Biochemist: The target is a DUF3144 domain-containing protein from Actinomycetota.

Target sequence: MPDGFLAKTQAEVALDLVTNYLQFAGEAESTRYRDAGAYLDLYAKAYRLILEIADMDKEKPQTGFKP

Starting nanobody, numbered sequentially along its chain: QVQLVESGGGLVQAGGSLRLSCAVSGRTSSIVAMGWFRQAPGKEREFVATIITFADYPLYADSVKGRFTISRDTAKNMVFLQMNSLKIEDTALYYCAVSTDLRIRKYDDPERYAYWGQGTQVTVSS

Computed backbone of the complex, before any changes:
């Protein structure tokens, strides 16, 4: 591997999600997101989704048990 | 994992309106699309509408565009289908479905959808 090559971070996965969405949705939708505020809002929503997925993987032990 | 419960189906006259609801529960944080499909007797399941969650971007089948509106309540994990100007050919069993496919593509294809409800019947009479 080249130096500095890493597995994708959550931020990079969120960027991929946005990129894939805009490619899927086509040029009219993509033009809407040339506005920086709109783009950053979309990215934040994608990032929140990725973080929620990661948080689910760290679910707590079952409530009510005792050692 | 994810449970979907549809409601709001029933009998309605042509030209009438009906609103379907779908309550989504369980492990909902990975859902990227929430949508509606329908199946008439003897026909294949047909895409109706979907909404891409993080963008709130709706997609509609050409046959329902302008008559149906998909929306959702993010706080309650609900998705709705407002059906106006109903036609006899809209008669079908309507399914709520959700997709967890992070590669955003082909959301009119039922194979993209991992979880399905039991369906709610919509019957449009003349």
């Amino acid at each position: 591997m080249p130096d500095g090559f890493l597995a994708k971070t959550q931020a990079e996965v969120a960027l991929d999600l946005v990129t894939n969405y805009l490619q899927f949705a086509g040029e009219a939708e993509s033009t809407r997101y040339r506005d920086a505020g709109a783009y950053l809002d979309l990215y934040a929503k994608a990032y929140r989704l990725i973080l929620e997925i990661a948080d689910m993987d760290k679910e707590k032990p079952q409530t009510g048990f005792k050692p | 994992q994810v449970q979907l419960v549809e409601s709001g189906g029933g009998l309605v006259q042509a030209g009438g309106s009906l609103r379907l609801s779908c309550a989504v529960s369980g492990r909902t944080s990975s859902i990227v699309a929430m949508g509606w499909f329908r199946q008439a007797p003897g026909k294949e399941r047909e895409f109706v509408a979907t909404i891409i969650t993080f963008a709130d971007y709706p997609l509609y089948a050409d046959s329902v565009k302008g008559r149906f509106t998909i929306s959702r309540d993010t706080a309650k994990n609900m998705v709705f289908l407002q059906m106006n100007s109903l036609k006899i050919e809209d008669t079908a069993l309507y399914y709520c479905a959700v997709s967890t496919d992070l590669r955003i593509r082909k959301y009119d294809d039922p194979e993209r959808y991992a979880y399905w409800g039991q369906g709610t019947q919509v019957t449009v009479s003349s």

All structures and binding effects here come from computation rather than measurement. In what direction, if any, would A55P in the binder move binding to the target?

Structural biologist: Downward, by prediction. Position 55 is in CDR2, and proline may restrict that loop unfavorably. Neither the starting nanobody nor the variant can be placed reliably on the target, so contacts can't confirm this. The starting sequence remains the working design, on which each substitution is made until something beats it.

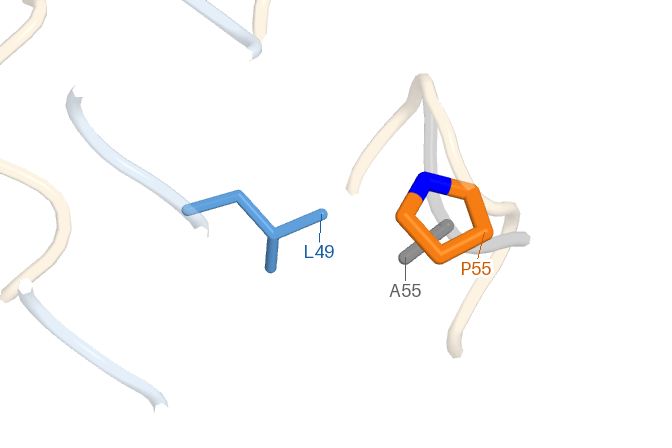
Binder substitution A55P near target L49, with the old side chain gray, the new one orange and the target's residues blue. Only one of the repeated predictions is pictured each time, with dashes for its possible hydrogen bonds; the discussion ignores those that don't recur across predictions.

Biochemist: Could A55S give the binder a tighter hold?

Structural biologist: No, the predicted hold stays similar. Serine is small like alanine and lacks proline's backbone constraint, which may be why it is tolerated. The binder's placement is still uncertain, and alanine stays.

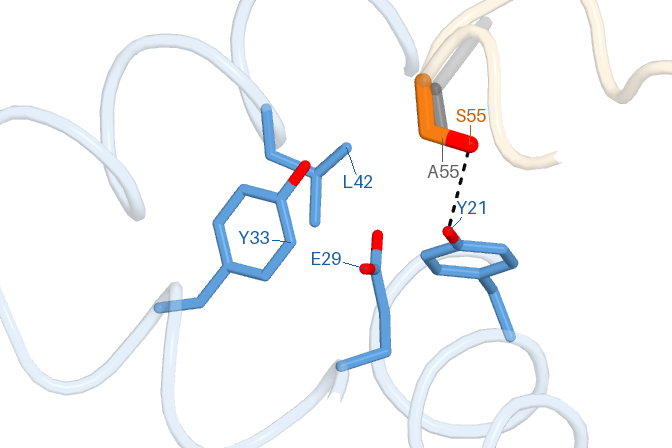
A55S with target Y21, E29, Y33 and L42.

Biochemist: For the Y57P variant, which way does binding go, if it changes?

Structural biologist: Downward: modelled binding deteriorates. CDR2 loses an aromatic side chain and gains a backbone constraint, and either could matter. Without a dependable complex for either sequence, I can't separate the two. Y57 is kept.

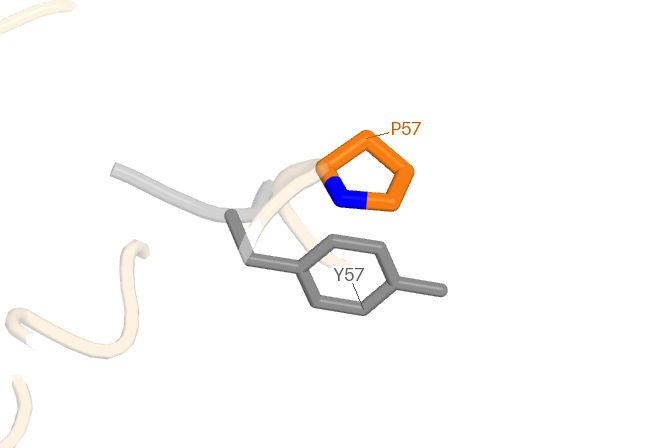
Y57P, with no target residue near enough to draw.

Biochemist: Can you tell me whether S29R improves or worsens binding?

Structural biologist: It improves predicted binding, and the nanobody now takes a well-defined position on the target. The new arginine in CDR1 lies against target E52 and forms a salt bridge with it. A long, positive side chain reaching that carboxylate plausibly helps settle the loop. S29R enters the working design.

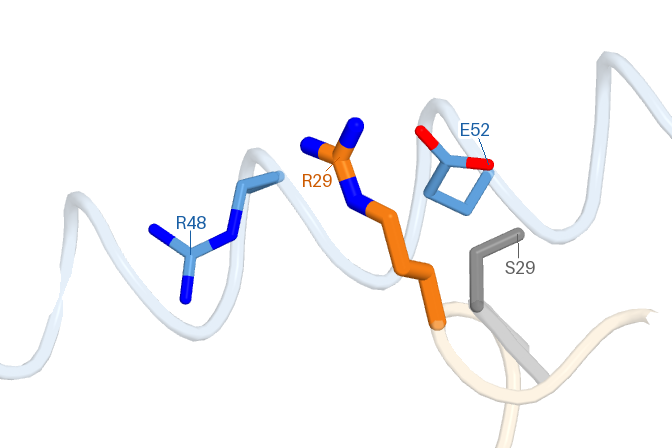
S29R with target R48 and E52.

Biochemist: Is the interaction likely to be reinforced by I31L?

Structural biologist: Yes, reinforced in the prediction, though the contacts don't show why. Isoleucine and leucine both merely graze target L49 from this CDR1 position. Moving the side chain's branch away from the backbone might suit the loop's shape. The working design is now S29R+I31L.

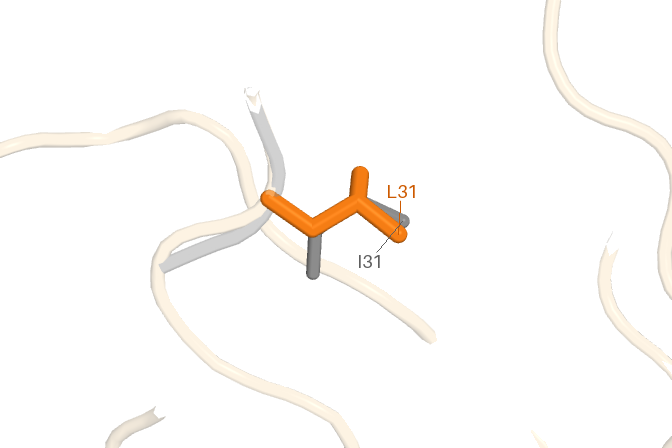
I31L, with no target residue within drawing range.

Biochemist: Is R29S something I'd regret ordering, binding-wise?

Structural biologist: Probably; computed binding gets worse. In the current model R29 rests against target E52, although the salt bridge isn't evident. Serine also touches E52 and even hydrogen-bonds to it, yet fares worse. I infer that arginine's charge or reach is worth more here than that hydrogen bond. R29 stays.

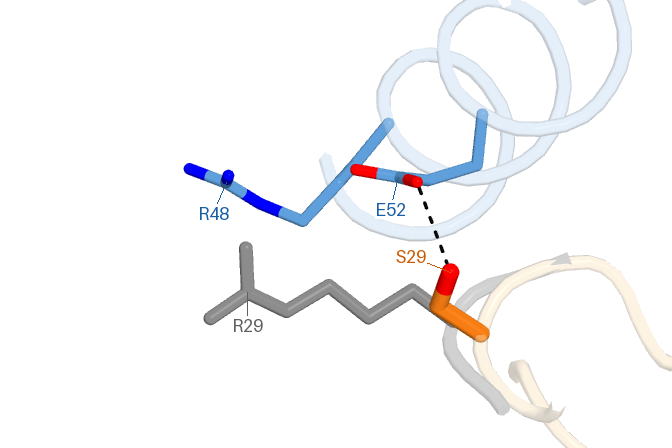
R29S with target R48 and E52.

Biochemist: In what direction, if any, would F54G move binding?

Structural biologist: Sharply downward, in the prediction. F54 in CDR2 nestles among target L17, Y21, L42, K45, A46 and L49, a largely hydrophobic helical surface. With glycine, the binder no longer has a reliable placement. Removing the side chain probably leaves that patch uncovered and may also loosen the loop. F54 is retained.

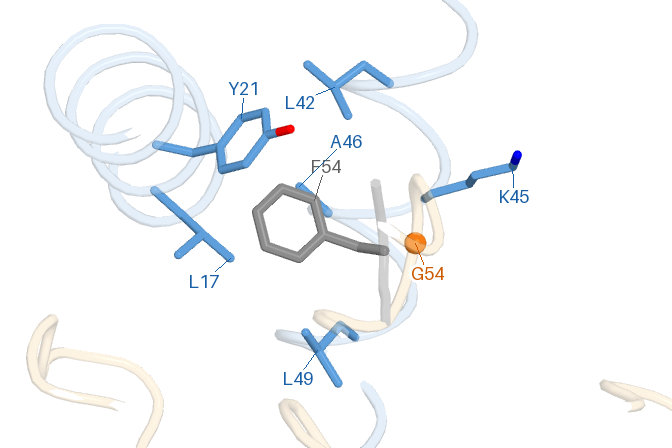
F54G with target L17, Y21, L42, K45, A46 and L49.

Biochemist: Could T53I tighten the binder's hold?

Structural biologist: No, the modelled hold is much the same. This CDR2 threonine only brushes target L49, and isoleucine makes no consistent contact. Extra hydrophobic surface seems to offer little when it doesn't meet the target, so the working design keeps threonine.

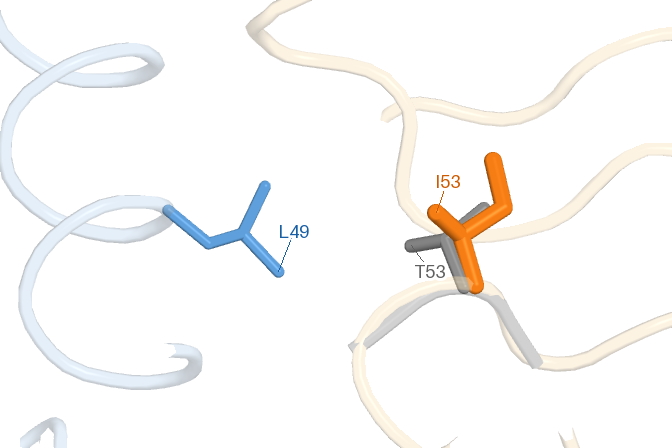
T53I with target L49.

Biochemist: For R27S, what is the direction of any change in binding?

Structural biologist: Downward: predicted binding weakens. R27 in CDR1 forms salt bridges with target D55 and E59 and leans on M56. Serine, short and neutral, maintains no contact with the target. That suggests this acidic stretch favors a positive charge on a long side chain. R27 stays.

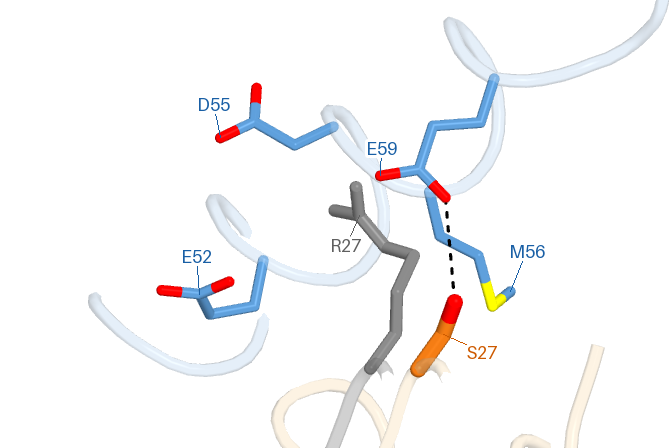
R27S with target E52, D55, M56 and E59.

Biochemist: Does Y57I improve or worsen binding?

Structural biologist: It worsens computed binding greatly. In the working design, Y57 lies against target Y21, A25 and E29, whereas with isoleucine the whole arrangement becomes uncertain. A branched aliphatic group probably can't replace the broad ring and its polar tip. Since proline also does worse here, the tyrosine itself seems to matter, and it is kept.

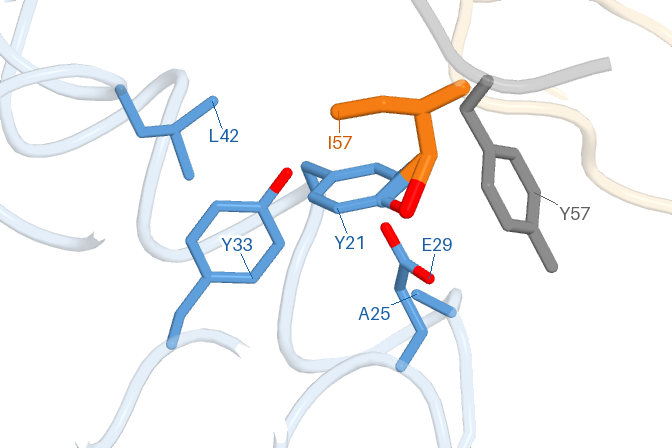
Y57I with target Y21, A25, E29, Y33 and L42.

Biochemist: Is T100W likely to reinforce the interaction?

Structural biologist: No, it is predicted to undermine it severely. T100 in CDR3 just skims target I53 and M56, and the tryptophan variant yields no trustworthy complex. My reading is that the large indole doesn't fit: light contact needn't mean spare room. Threonine remains.

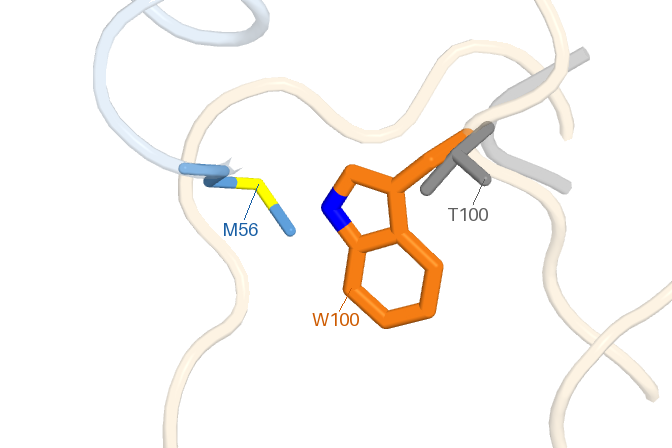
T100W with target M56.

Biochemist: Would I regret ordering L59I?

Structural biologist: Not really; expected binding is about the same. Both side chains sit against target F24 from CDR2, so that aromatic ring appears to accept either branching pattern. With nothing gained, the working design keeps leucine.

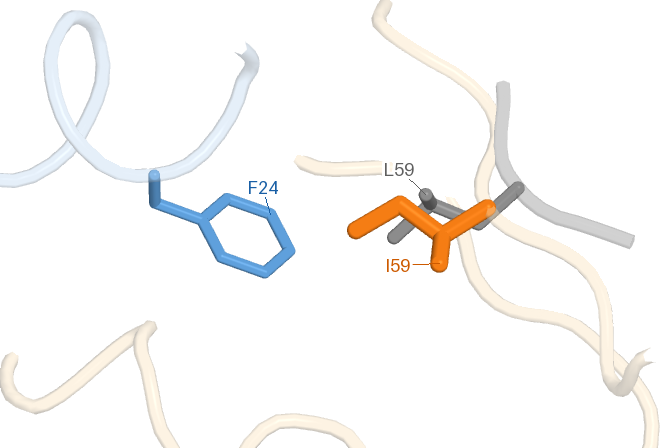
L59I with target F24.

Biochemist: Which way, if at all, would A33F move binding?

Structural biologist: Upward, by a large predicted margin. Neither alanine nor phenylalanine at this CDR1 position makes a lasting contact with the target. The difference appears elsewhere, as binder T100 now settles against target M56. The ring may fill space within the nanobody and brace CDR3, though that is an inference. The working design becomes S29R+I31L+A33F.

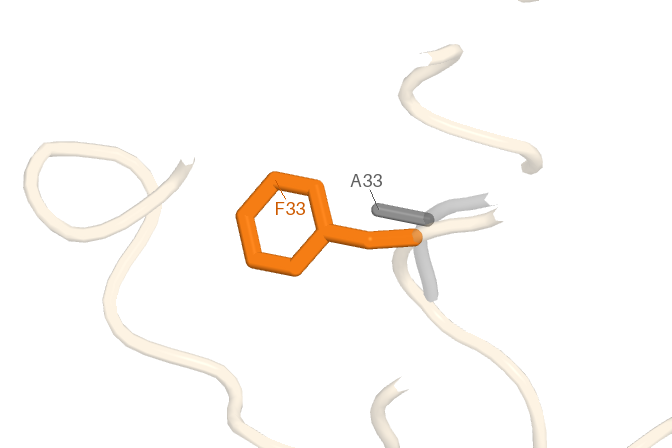
A33F, with no target residue close enough to show.

Biochemist: Could S30D give a tighter hold on the target?

Structural biologist: No, the predicted hold is far looser. S30 in CDR1 is tucked against target E52, I53 and M56, and with aspartate the binder's position is no longer clear. A negative charge beside E52 is likely to be repelled, and stripping water from it against the hydrophobic neighbors would be costly too. Serine stays.

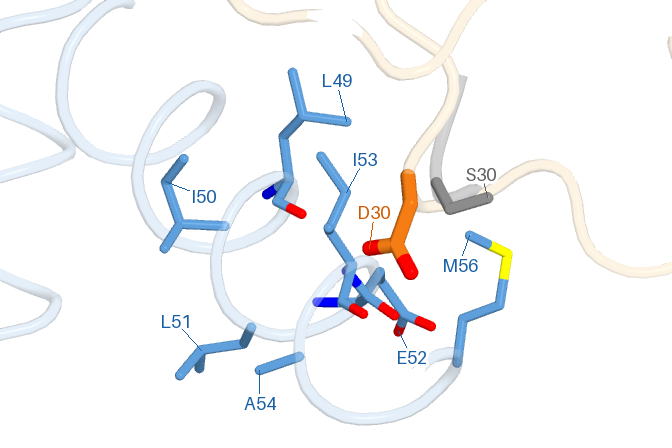
S30D with nearby target residues, including L49, E52, I53 and M56.

Biochemist: For the L102F variant, indicate the direction of any change.

Structural biologist: Downward: modelled binding deteriorates. L102 in CDR3 meets target L17 and I50. Phenylalanine preserves those contacts and reaches target V13 as well, so a lost contact isn't the explanation. The rigid ring may simply match this aliphatic surface less well. Leucine is retained.

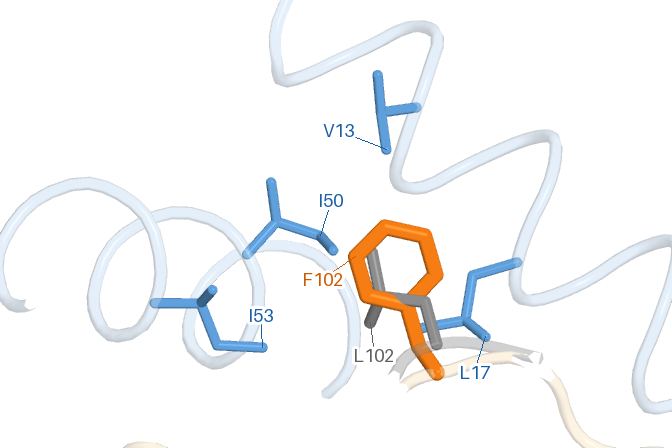
L102F with target V13, L17, I50 and I53.

Biochemist: Can you tell me whether S30Y helps or harms binding?

Structural biologist: It harms predicted binding. Tyrosine still touches target E52, I53 and M56, but binder T100 loses its packing against M56. The bulky ring may disturb the neighboring loop's fit. Taken with the aspartate result, this suggests a preference for something small and neutral, and S30 remains.

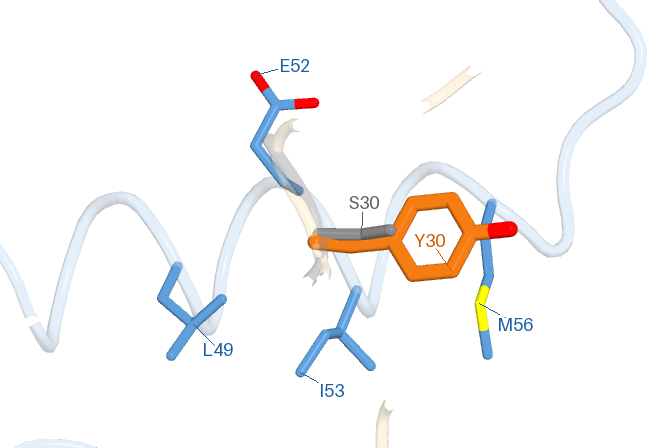
S30Y with target L49, E52, I53 and M56.

Biochemist: With F33 now present, is R27S likely to reinforce the interaction?

Structural biologist: No, the computed interaction is badly undermined. The substitution again removes the arginine that pairs with target D55 and E59 and touches M56, and this time no dependable placement emerges. The gain from A33F apparently can't stand in for those interactions. R27 is kept.

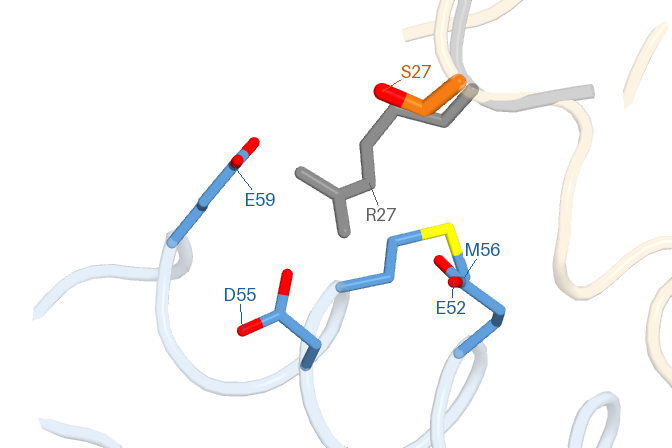
R27S in the F33 background, with target E52, D55, M56 and E59.

Biochemist: Is F54M an order I'd regret?

Structural biologist: Probably; predicted binding gets much worse. Phenylalanine fills the patch lined by target L17, Y21, L42, K45, A46 and L49, while methionine leaves the complex poorly defined. Hydrophobicity alone seems insufficient, perhaps because a slender, flexible chain fills the space badly. F54 stays.

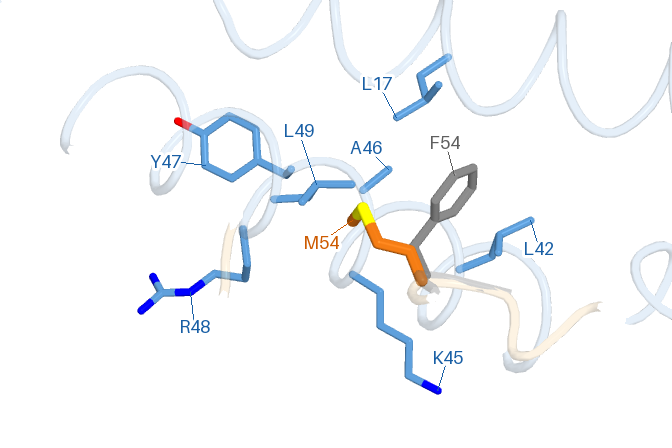
F54M with target residues including L17, L42, K45, A46 and L49.

Biochemist: In what direction, if any, would F54L move binding?

Structural biologist: Neither way; the prediction stays about level. Leucine keeps the contacts with target Y21, L42, K45 and A46, while giving up L17 and L49. An aromatic ring therefore looks dispensable. Set beside glycine and methionine, this suggests the site needs compact hydrophobic bulk, whether ring or branch. The working design keeps phenylalanine.

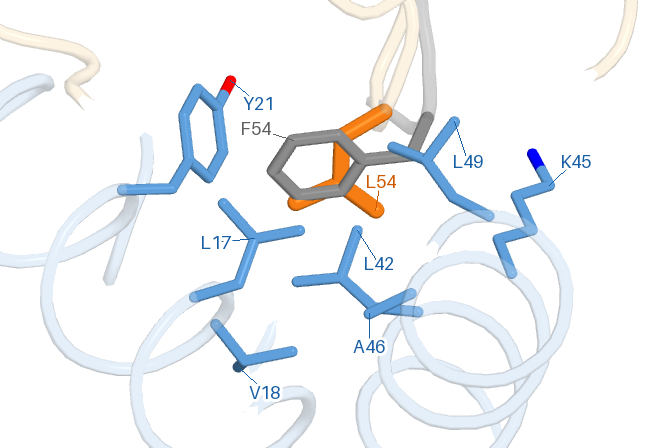
F54L with target L17, V18, Y21, L42, K45, A46 and L49.

Biochemist: Which design comes out best overall?

Structural biologist: S29R+I31L+A33F, which is predicted to bind far better than the starting nanobody and has a confidently modelled interface.

Its sequence is: QVQLVESGGGLVQAGGSLRLSCAVSGRTRSLVFMGWFRQAPGKEREFVATIITFADYPLYADSVKGRFTISRDTAKNMVFLQMNSLKIEDTALYYCAVSTDLRIRKYDDPERYAYWGQGTQVTVSS

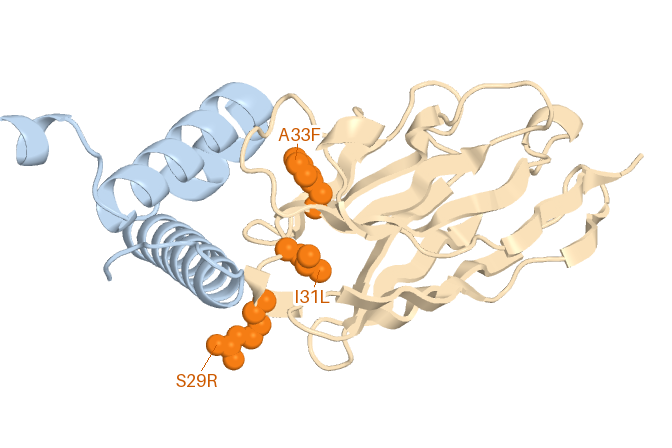
The whole final complex, with the target pale blue, the binder pale orange and the side chains from S29R+I31L+A33F as orange spheres.

Biochemist: So what does this target want from a binder?

Structural biologist: The predictions favor positive charge along its acidic stretch and well-fitted hydrophobic groups across its helices. In CDR1, that means R27 facing target D55 and E59, R29 facing target E52, and a small, neutral residue at 30. In CDR2, they favor phenylalanine or leucine at 54, in the patch around target Y21, L42 and A46, along with tyrosine at 57 and leucine or isoleucine at 59. In CDR3, threonine at 100 and leucine at 102 do better than the aromatic replacements tried.

The modelled interface also has binder V32 against target L49, binder I52 and A55 against target Y21, and binder I52, I104, R105 and Y107 around target F24. Of those binder positions only 55 is varied, so the preferences of the rest are unknown. Binder L31 and F33 are favored despite little or no direct contact, possibly because they shape the loops.

The predictions argue against serine at 27 or 29, a negative charge or a large ring at 30, glycine or methionine at 54, proline at 55, proline or isoleucine at 57, and added aromatic bulk at 100 or 102. They favor matching the target's charge and shape over simply touching more of it.